User: How can an antibody grip a site where hydrophobic strand residues lie beside charged and polar loops? The target is a ParB N-terminal domain-containing protein from Enterobacterales.

Target sequence: MIKYCFNDKSVSFKLADLTYTKKLPTNFQISKKYTQIKSTILAIGLVEPILVFIDRTDNSVKILDGHLRVEALKDLGEDKVNCLISTTYDTYTPNKKLTG

Starting antibody Fv: VH: EVQLQESGPSLVKPSQTLSLTCSVTGDSITYDEWSWIRKFPGNKLEYMGYIDYKGETYYHPSLKSRISITRDTSKNQYYLQLNSVTTEDTATYYCAREGLEYWGQGTSVTVSS VL: DIVLTQSPATLSVTPGDSVSLSCRASQSIILVLHWYQQKSHESPRLLIKYAEDLASGIPSRFSGSGSGTDFTLSINSVETEDFGMYFCQQTIRLPETFGGGTKLEIK

Backbone model:
């Protein structure tokens, strides 16, 4: 049985309450990847939820995966986003597909 | 499915060490966080600390000088040791998995002469 | 430490009444607040996680709301099995803390 490192249900967080864990490149807004992310969200919505971790050492909700999607949602005027909460920061593998 | 069960003495004398065991079935203590929580007379709940999947611990600051949480992964058990107890440590002690849903039955511990 | 203040301390009702229980945090906990029920001689039972997500097996008459510092647990049409203690818990900051509880009792 594969152990899932997530809460079984997504939770809707305010975009303003999410803390970034990496710095995005200065001109990311003009990249082809970012443009396609925005276009996909406009066309079919957010397909994958944002992955987050609750960091009790500094009282923050940190983005583990989905920084560009969060930026795109902000650009599109959204206030909230559905997130999956990771049960641990260390066991997350960035490109691993997860059920749910 | 996941079950936690506390065991240990129900009576401890002042100045002695309280030692409790949490036996876990249906899940491995090498995942997530495993906590000790106590409820005082009068229904006040206090989070005491945890041991995580890496074996690293956190202790409530008010207990830090007296508390130890350890584990034995081969037995799938984790332990609470509270030194130098007083009557103020009389409480029901719970083990719990930090995933919110899984608590042991609790074990009542009285500290008395 | 984040202090959770629950009110009222005691709530006396007749079965069939609808009630709301309050939990207020001393600083923002975003939505990382959970609600528990505890009856005499039992362990705490999770009702609501992350402010509004109903836990598995919990009747739909229970609901939660709120974010930031002000949170509410609602019970629509209280049943006799609902009497007991209710606690809120925050898990965004160590040490994790619990509210002082609300006792729901029969009038």
């Amino acid at each position: 049985m594969i152990k899932y490192c997530f809460n079984d249900k997504s939770v809707s967080f305010k975009l303003a309450d999410l803390t970034y864990t990496k710095k995005l490149p200065t001109n990311f807004q003009i990249s082809k990847k970012y443009t396609q992310i925005k276009s996909t969200i406009l066309a079919i919505g957010l397909v994958e939820p944002i992955l987050v971790f609750i960091d009790r050492t500094d009282n923050s909700v940190k983005i583990l995966d989905g920084h560009l999607r969060v930026e795109a949602l902000k650009d599109l005027g959204e206030d909230k986003v559905n997130c999956l909460i990771s049960t641990t920061y260390d066991t997350y593998t960035p490109n691993k597909k997860l059920t749910g | 499915e996941v079950q936690l069960q506390e065991s240990g003495p129900s009576l401890v004398k002042p100045s002695q060490t309280l030692s409790l065991t949490c036996s876990v079935t249906g899940d491995s203590i090498t995942y997530d966080e495993w906590s000790w929580i106590r409820k005082f007379p009068g229904n006040k709940l206090e989070y005491m600390g945890y041991i995580d999947y890496k074996g690293e611990t956190y202790y409530h600051p008010s207990l830090k000088s007296r508390i130890s949480i350890t584990r034995d992964t081969s037995k799938n058990q984790y332990y609470l040791q509270l030194n130098s107890v007083t009557t103020e440590d009389t409480a029901t002690y719970y083990c719990a998995r930090e995933g919110l849903e899984y608590w042991g039955q609790g074990t009542s511990v009285t500290v008395s002469s | 430490d984040i202090v959770l203040t629950q009110s009222p301390a005691t709530l006396s009702v007749t079965p069939g009444d609808s009630v709301s229980l309050s939990c207020r945090a001393s600083q923002s906990i975003i939505l990382v607040l959970h609600w528990y029920q505890q009856k005499s001689h039992e362990s705490p039972r999770l009702l609501i996680k992350y402010a509004e997500d109903l836990a598995s097996g919990i009747p739909s008459r229970f609901s939660g709301s709120g974010s930031g510092t002000d949170f509410t647990l609602s019970i629509n049409s209280v049943e006799t099995e609902d009497f007991g203690m209710y606690f809120c818990q925050q898990t965004i900051r160590l040490p994790e803390t619990f509210g002082g509880g609300t006792k729901l009792e029969i009038k």

Expert: It has to cover the nonpolar side chains while leaving polar groups with partners or access to water. Every structure here, like every gain, loss or neutral effect, is a computational estimate rather than a measurement.

H: and L: mark the binder's heavy and light chains, and target residues have no prefix. Numbering is sequential along each chain, not by an antibody scheme. Each step is compared with the parent, the best design so far.

User: What does H:D27N+H:E33D do in CDR-H1?

Expert: It gives a large predicted loss. In the parent, H:D27 forms a salt bridge with K3, as H:E33 does with R56. The variant cannot be placed reliably, so its contacts are unknown. Removing one charge and shortening the other's reach may disrupt these pairs, but neither edit is isolated.

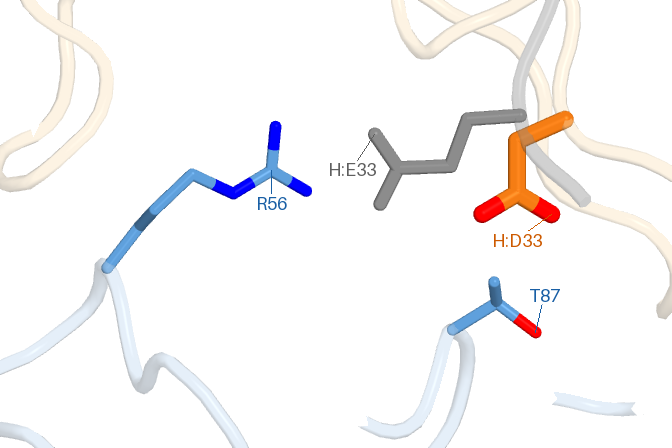
H:E33D is overlaid on the parent's pose near R56 and T87, with the old side chain gray, the new one orange and target residues blue. Each close-up shows one of several predicted models, with close polar atoms joined by dashes; only those that persist from model to model count as bonds in the text.

User: And H:E33D+L:L94F, which includes a CDR-L3 edit?

Expert: This ranks far lower. Both original residues meet R56, H:E33 through its charge and L:L94 through packing, and the variant has no dependable pose. The recurrence of H:E33D casts suspicion on the shorter acid, although the bulky phenylalanine could also be responsible.

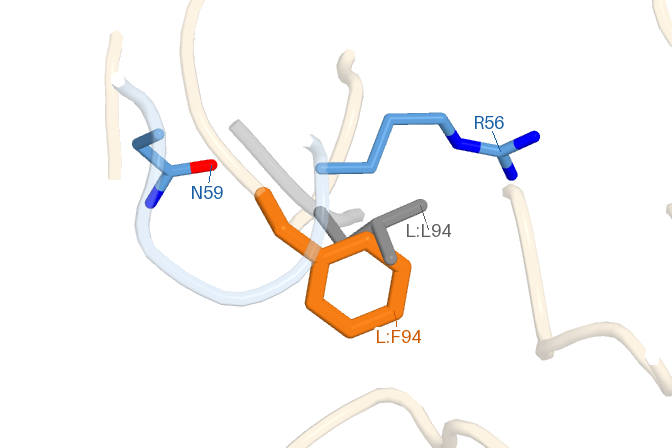
L:L94F is shown with R56 and N59.

User: What about L:Y50F in CDR-L2?

Expert: Predicted affinity decreases sharply. The tyrosine lies against V11, I54 and I85. Phenylalanine keeps the ring, yet the complex becomes uncertain. The hydroxyl seems to matter, though these packing contacts do not explain why.

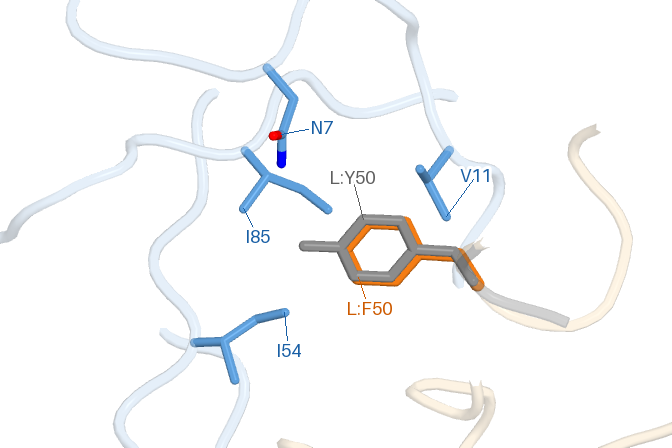
L:Y50F appears among N7, V11, I54 and I85.

User: How does L:I30Y in CDR-L1 fare?

Expert: It is computed to be strongly unfavorable, so the starting design remains the parent. Isoleucine rests on F13 and D17, while the tyrosine variant has no trustworthy placement. A long aromatic side chain may not fit there.

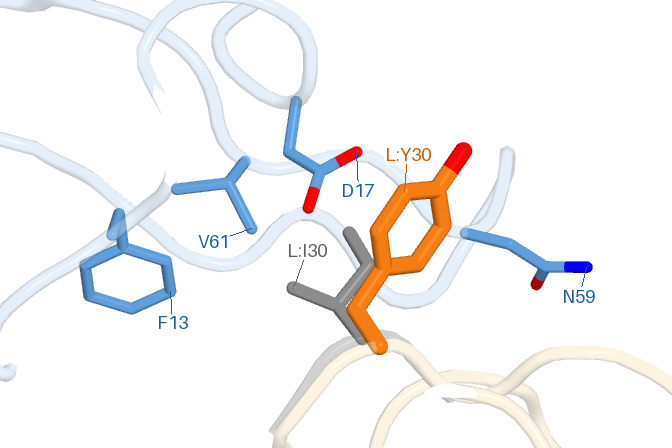
L:I30Y is overlaid on the parent's pose beside F13, D17, N59 and V61.

User: What happens with L:R93N in CDR-L3?

Expert: It ranks higher and becomes the parent. Both side chains pack against N59, and elsewhere L:L31 loses contact with V11. A smaller, neutral residue may be easier to accommodate near the positive R56, but no new bond at this position accounts for the gain.

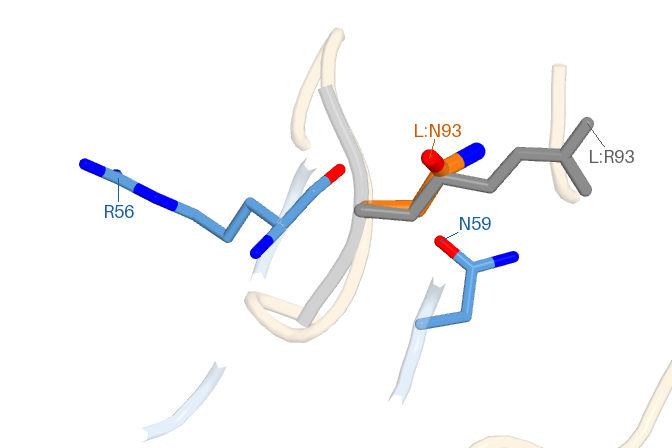
L:R93N is shown beside R56 and N59.

User: And H:D32H in CDR-H1?

Expert: This is a predicted gain, and it is carried forward. H:D32, paired with K3 in the starting design, only grazes T87 and N95 in the parent. Histidine lightly touches Y89, the pose shifts, and L:L31 regains V11. The benefit may come from replacing an unpaired acid or from the broader repositioning.

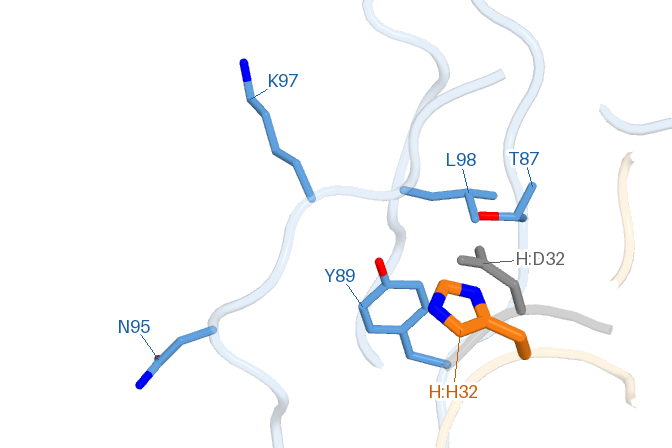
H:D32H appears with T87, Y89, N95, K97 and L98.

User: What does L:D53T do in CDR-L2?

Expert: Predicted affinity is essentially unchanged, and the parent stays. Threonine lies against K9 just as aspartate does, suggesting that the negative charge contributes little.

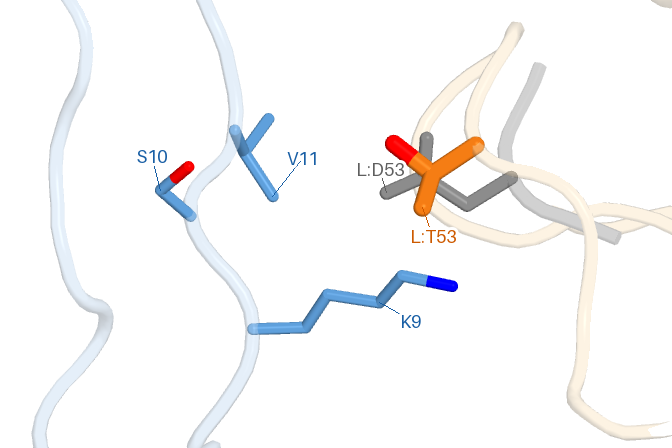
L:D53T is shown near K9, S10 and V11.

User: What about L:L31V+L:D53V, across CDR-L1 and CDR-L2?

Expert: The pair is predicted to boost binding, and both edits enter the parent. L:V31 keeps the leucine's contact with F13 but gives up V11. L:V53 brushes S10 and V11, whereas the aspartate rests on K9. Compact nonpolar residues may suit this strand, but neither edit can take the credit alone.

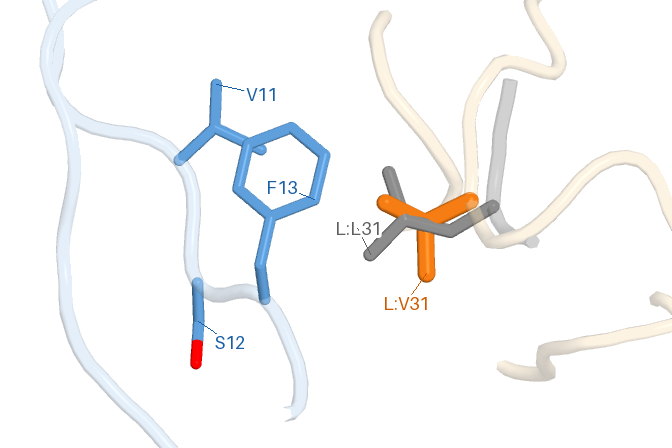
L:L31V appears alongside V11, S12 and F13.

User: How does L:L54R in CDR-L2 compare?

Expert: It ranks about level and is not kept. L:L54 has a backbone hydrogen bond to K9, while arginine makes no consistent target contact. That bond appears dispensable.

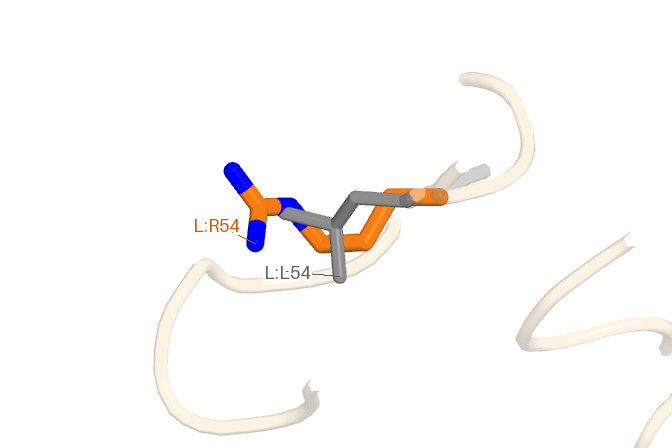
L:L54R is shown with no target residue close enough to draw.

User: And H:Y50F in CDR-H2?

Expert: The computed effect is neutral, so tyrosine stays. A glancing contact with R56 becomes fuller packing, apparently without net benefit.

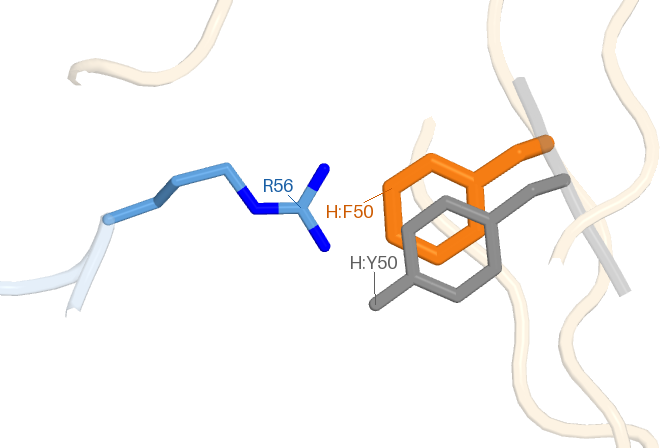
H:Y50F is shown beside R56.

User: What follows from L:I92T in CDR-L3?

Expert: It is predicted to diminish binding. Isoleucine packs against I54 and N59. Threonine instead hydrogen-bonds to N59, and L:L94 gains a backbone-to-backbone hydrogen bond with R56. Polar groups must shed water to form such bonds, so these probably fail to repay the lost hydrophobic contact with I54.

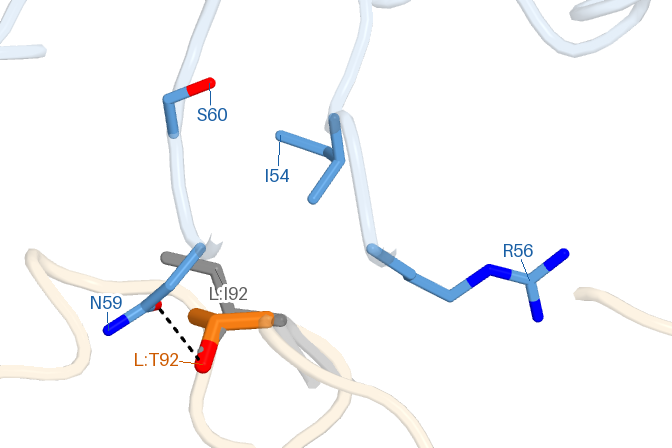
L:I92T appears with I54, R56, N59 and S60.

User: What about its neighbor, L:T91S?

Expert: The ranking hardly moves, and the parent is retained. Either residue only skims I54 and R56, so threonine's methyl group seems to add little.

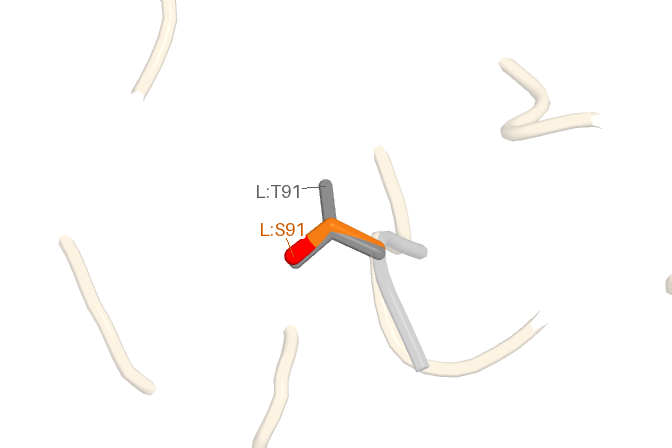
L:T91S is shown without target residues, none being near enough to draw.

User: How does H:Y50H in CDR-H2 fare?

Expert: Predicted affinity holds steady, and the edit is left behind. Histidine, like tyrosine, makes only marginal contact with R56. Elsewhere, H:H32 loses its packing against Y89 at no evident cost.

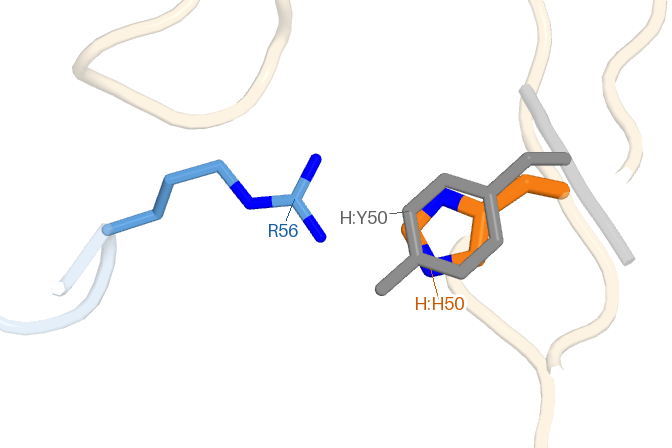
H:Y50H appears next to R56.

User: What does L:I92T+L:N93D do in CDR-L3?

Expert: This step is a predicted loss. Threonine again trades I54 packing for a hydrogen bond to N59, and the backbone bond between L:L94 and R56 reappears. L:D93 stays against N59 like the asparagine, while H:H32 loses Y89. Since L:I92T also ranks lower alone, it is the likely cause, and the added acid does not rescue it.

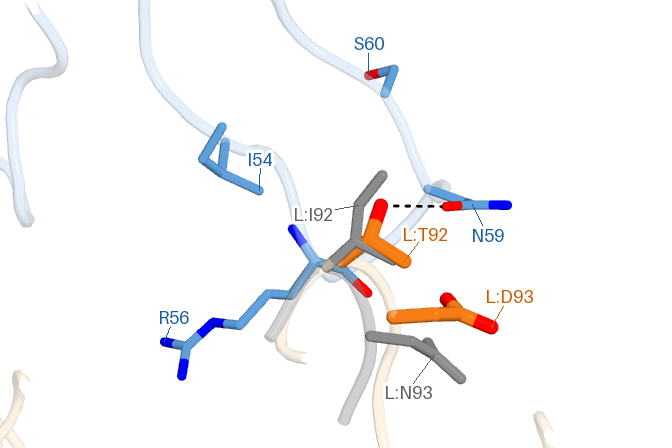
L:I92T+L:N93D is shown with I54, R56, N59 and S60.

User: And H:H32W in CDR-H1?

Expert: It ranks roughly the same, so histidine remains. Packing moves from Y89 with histidine to T87 with tryptophan, suggesting that this loop accepts either ring.

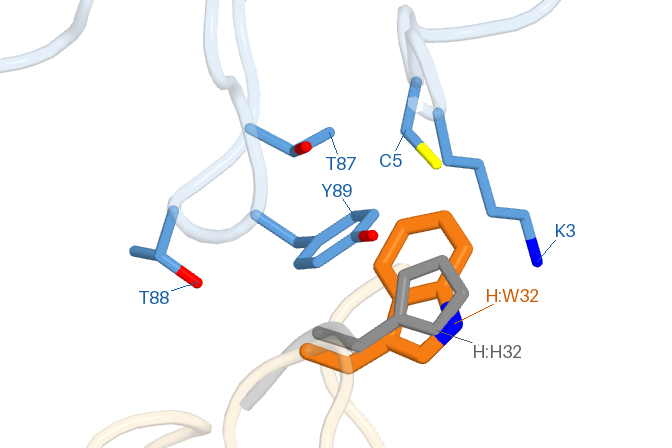
H:H32W appears among K3, C5, T87, T88 and Y89.

User: What happens with H:Y50E in CDR-H2?

Expert: It is computed to be neutral and is not adopted. Glutamate turns a faint contact with R56 into a salt bridge, while H:H32 loses its packing on Y89. These changes may cancel, or R56, already paired with H:E33 and L:E96, may have little use for another acid.

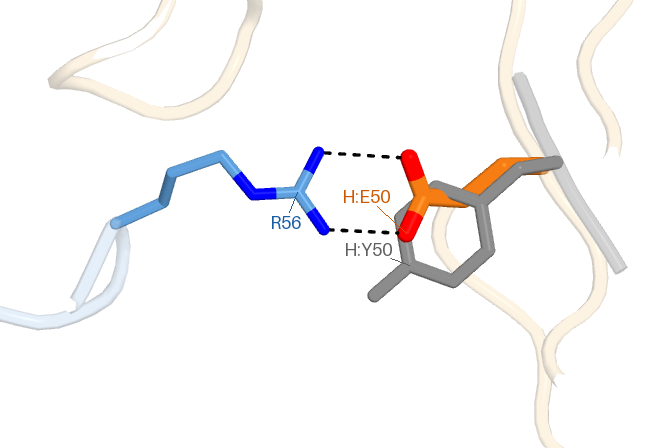
H:Y50E is shown near R56.

User: Which design is best overall?

Expert: The one carrying H:D32H+L:L31V+L:D53V+L:R93N. It ranks far higher than the start, and its interface is predicted with confidence.

Its sequence: VH: EVQLQESGPSLVKPSQTLSLTCSVTGDSITYHEWSWIRKFPGNKLEYMGYIDYKGETYYHPSLKSRISITRDTSKNQYYLQLNSVTTEDTATYYCAREGLEYWGQGTSVTVSS VL: DIVLTQSPATLSVTPGDSVSLSCRASQSIIVVLHWYQQKSHESPRLLIKYAEVLASGIPSRFSGSGSGTDFTLSINSVETEDFGMYFCQQTINLPETFGGGTKLEIK

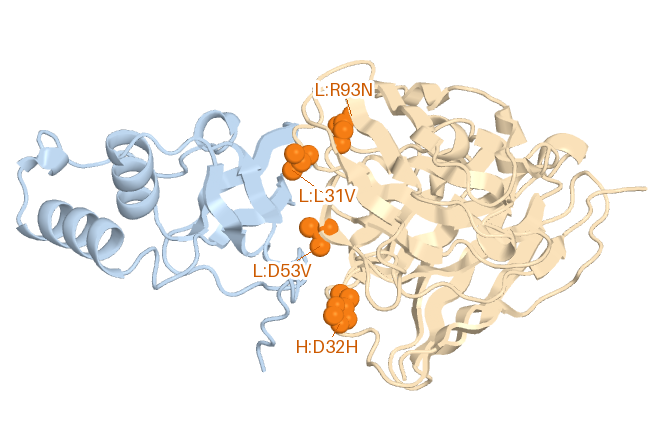
The whole final complex shows the target in pale blue and the binder in pale orange, with side chains that differ from the start as orange spheres.

User: What does this target want from a binder?

Expert: The predictions favor light-chain packing across the hydrophobic strands. L:I30 covers F13, D17 and V61, L:V31 meets F13, L:V32 and L:I92 meet I54, and L:Y50 lies on V11 and I85. Aliphatic side chains suit this patch, along with tyrosine at L:50. Valines at L:31 and L:53 are favored as a pair.

Around R56, the favored design keeps the long acids H:E33 and L:E96 and the packing of L:L94, with a small, neutral L:N93 against N59. The loop from T87 to Y89 is held by H:Y31, H:H32, H:Y53 and H:E98, and either histidine or tryptophan serves at H:32. The edits at H:50, L:54 and L:91 make little difference.

The predictions argue against tyrosine at L:30, removing the hydroxyl of L:Y50, and trading the packing of L:I92 for hydrogen bonds. Shortening H:E33 also looks risky, though that evidence comes only from paired edits.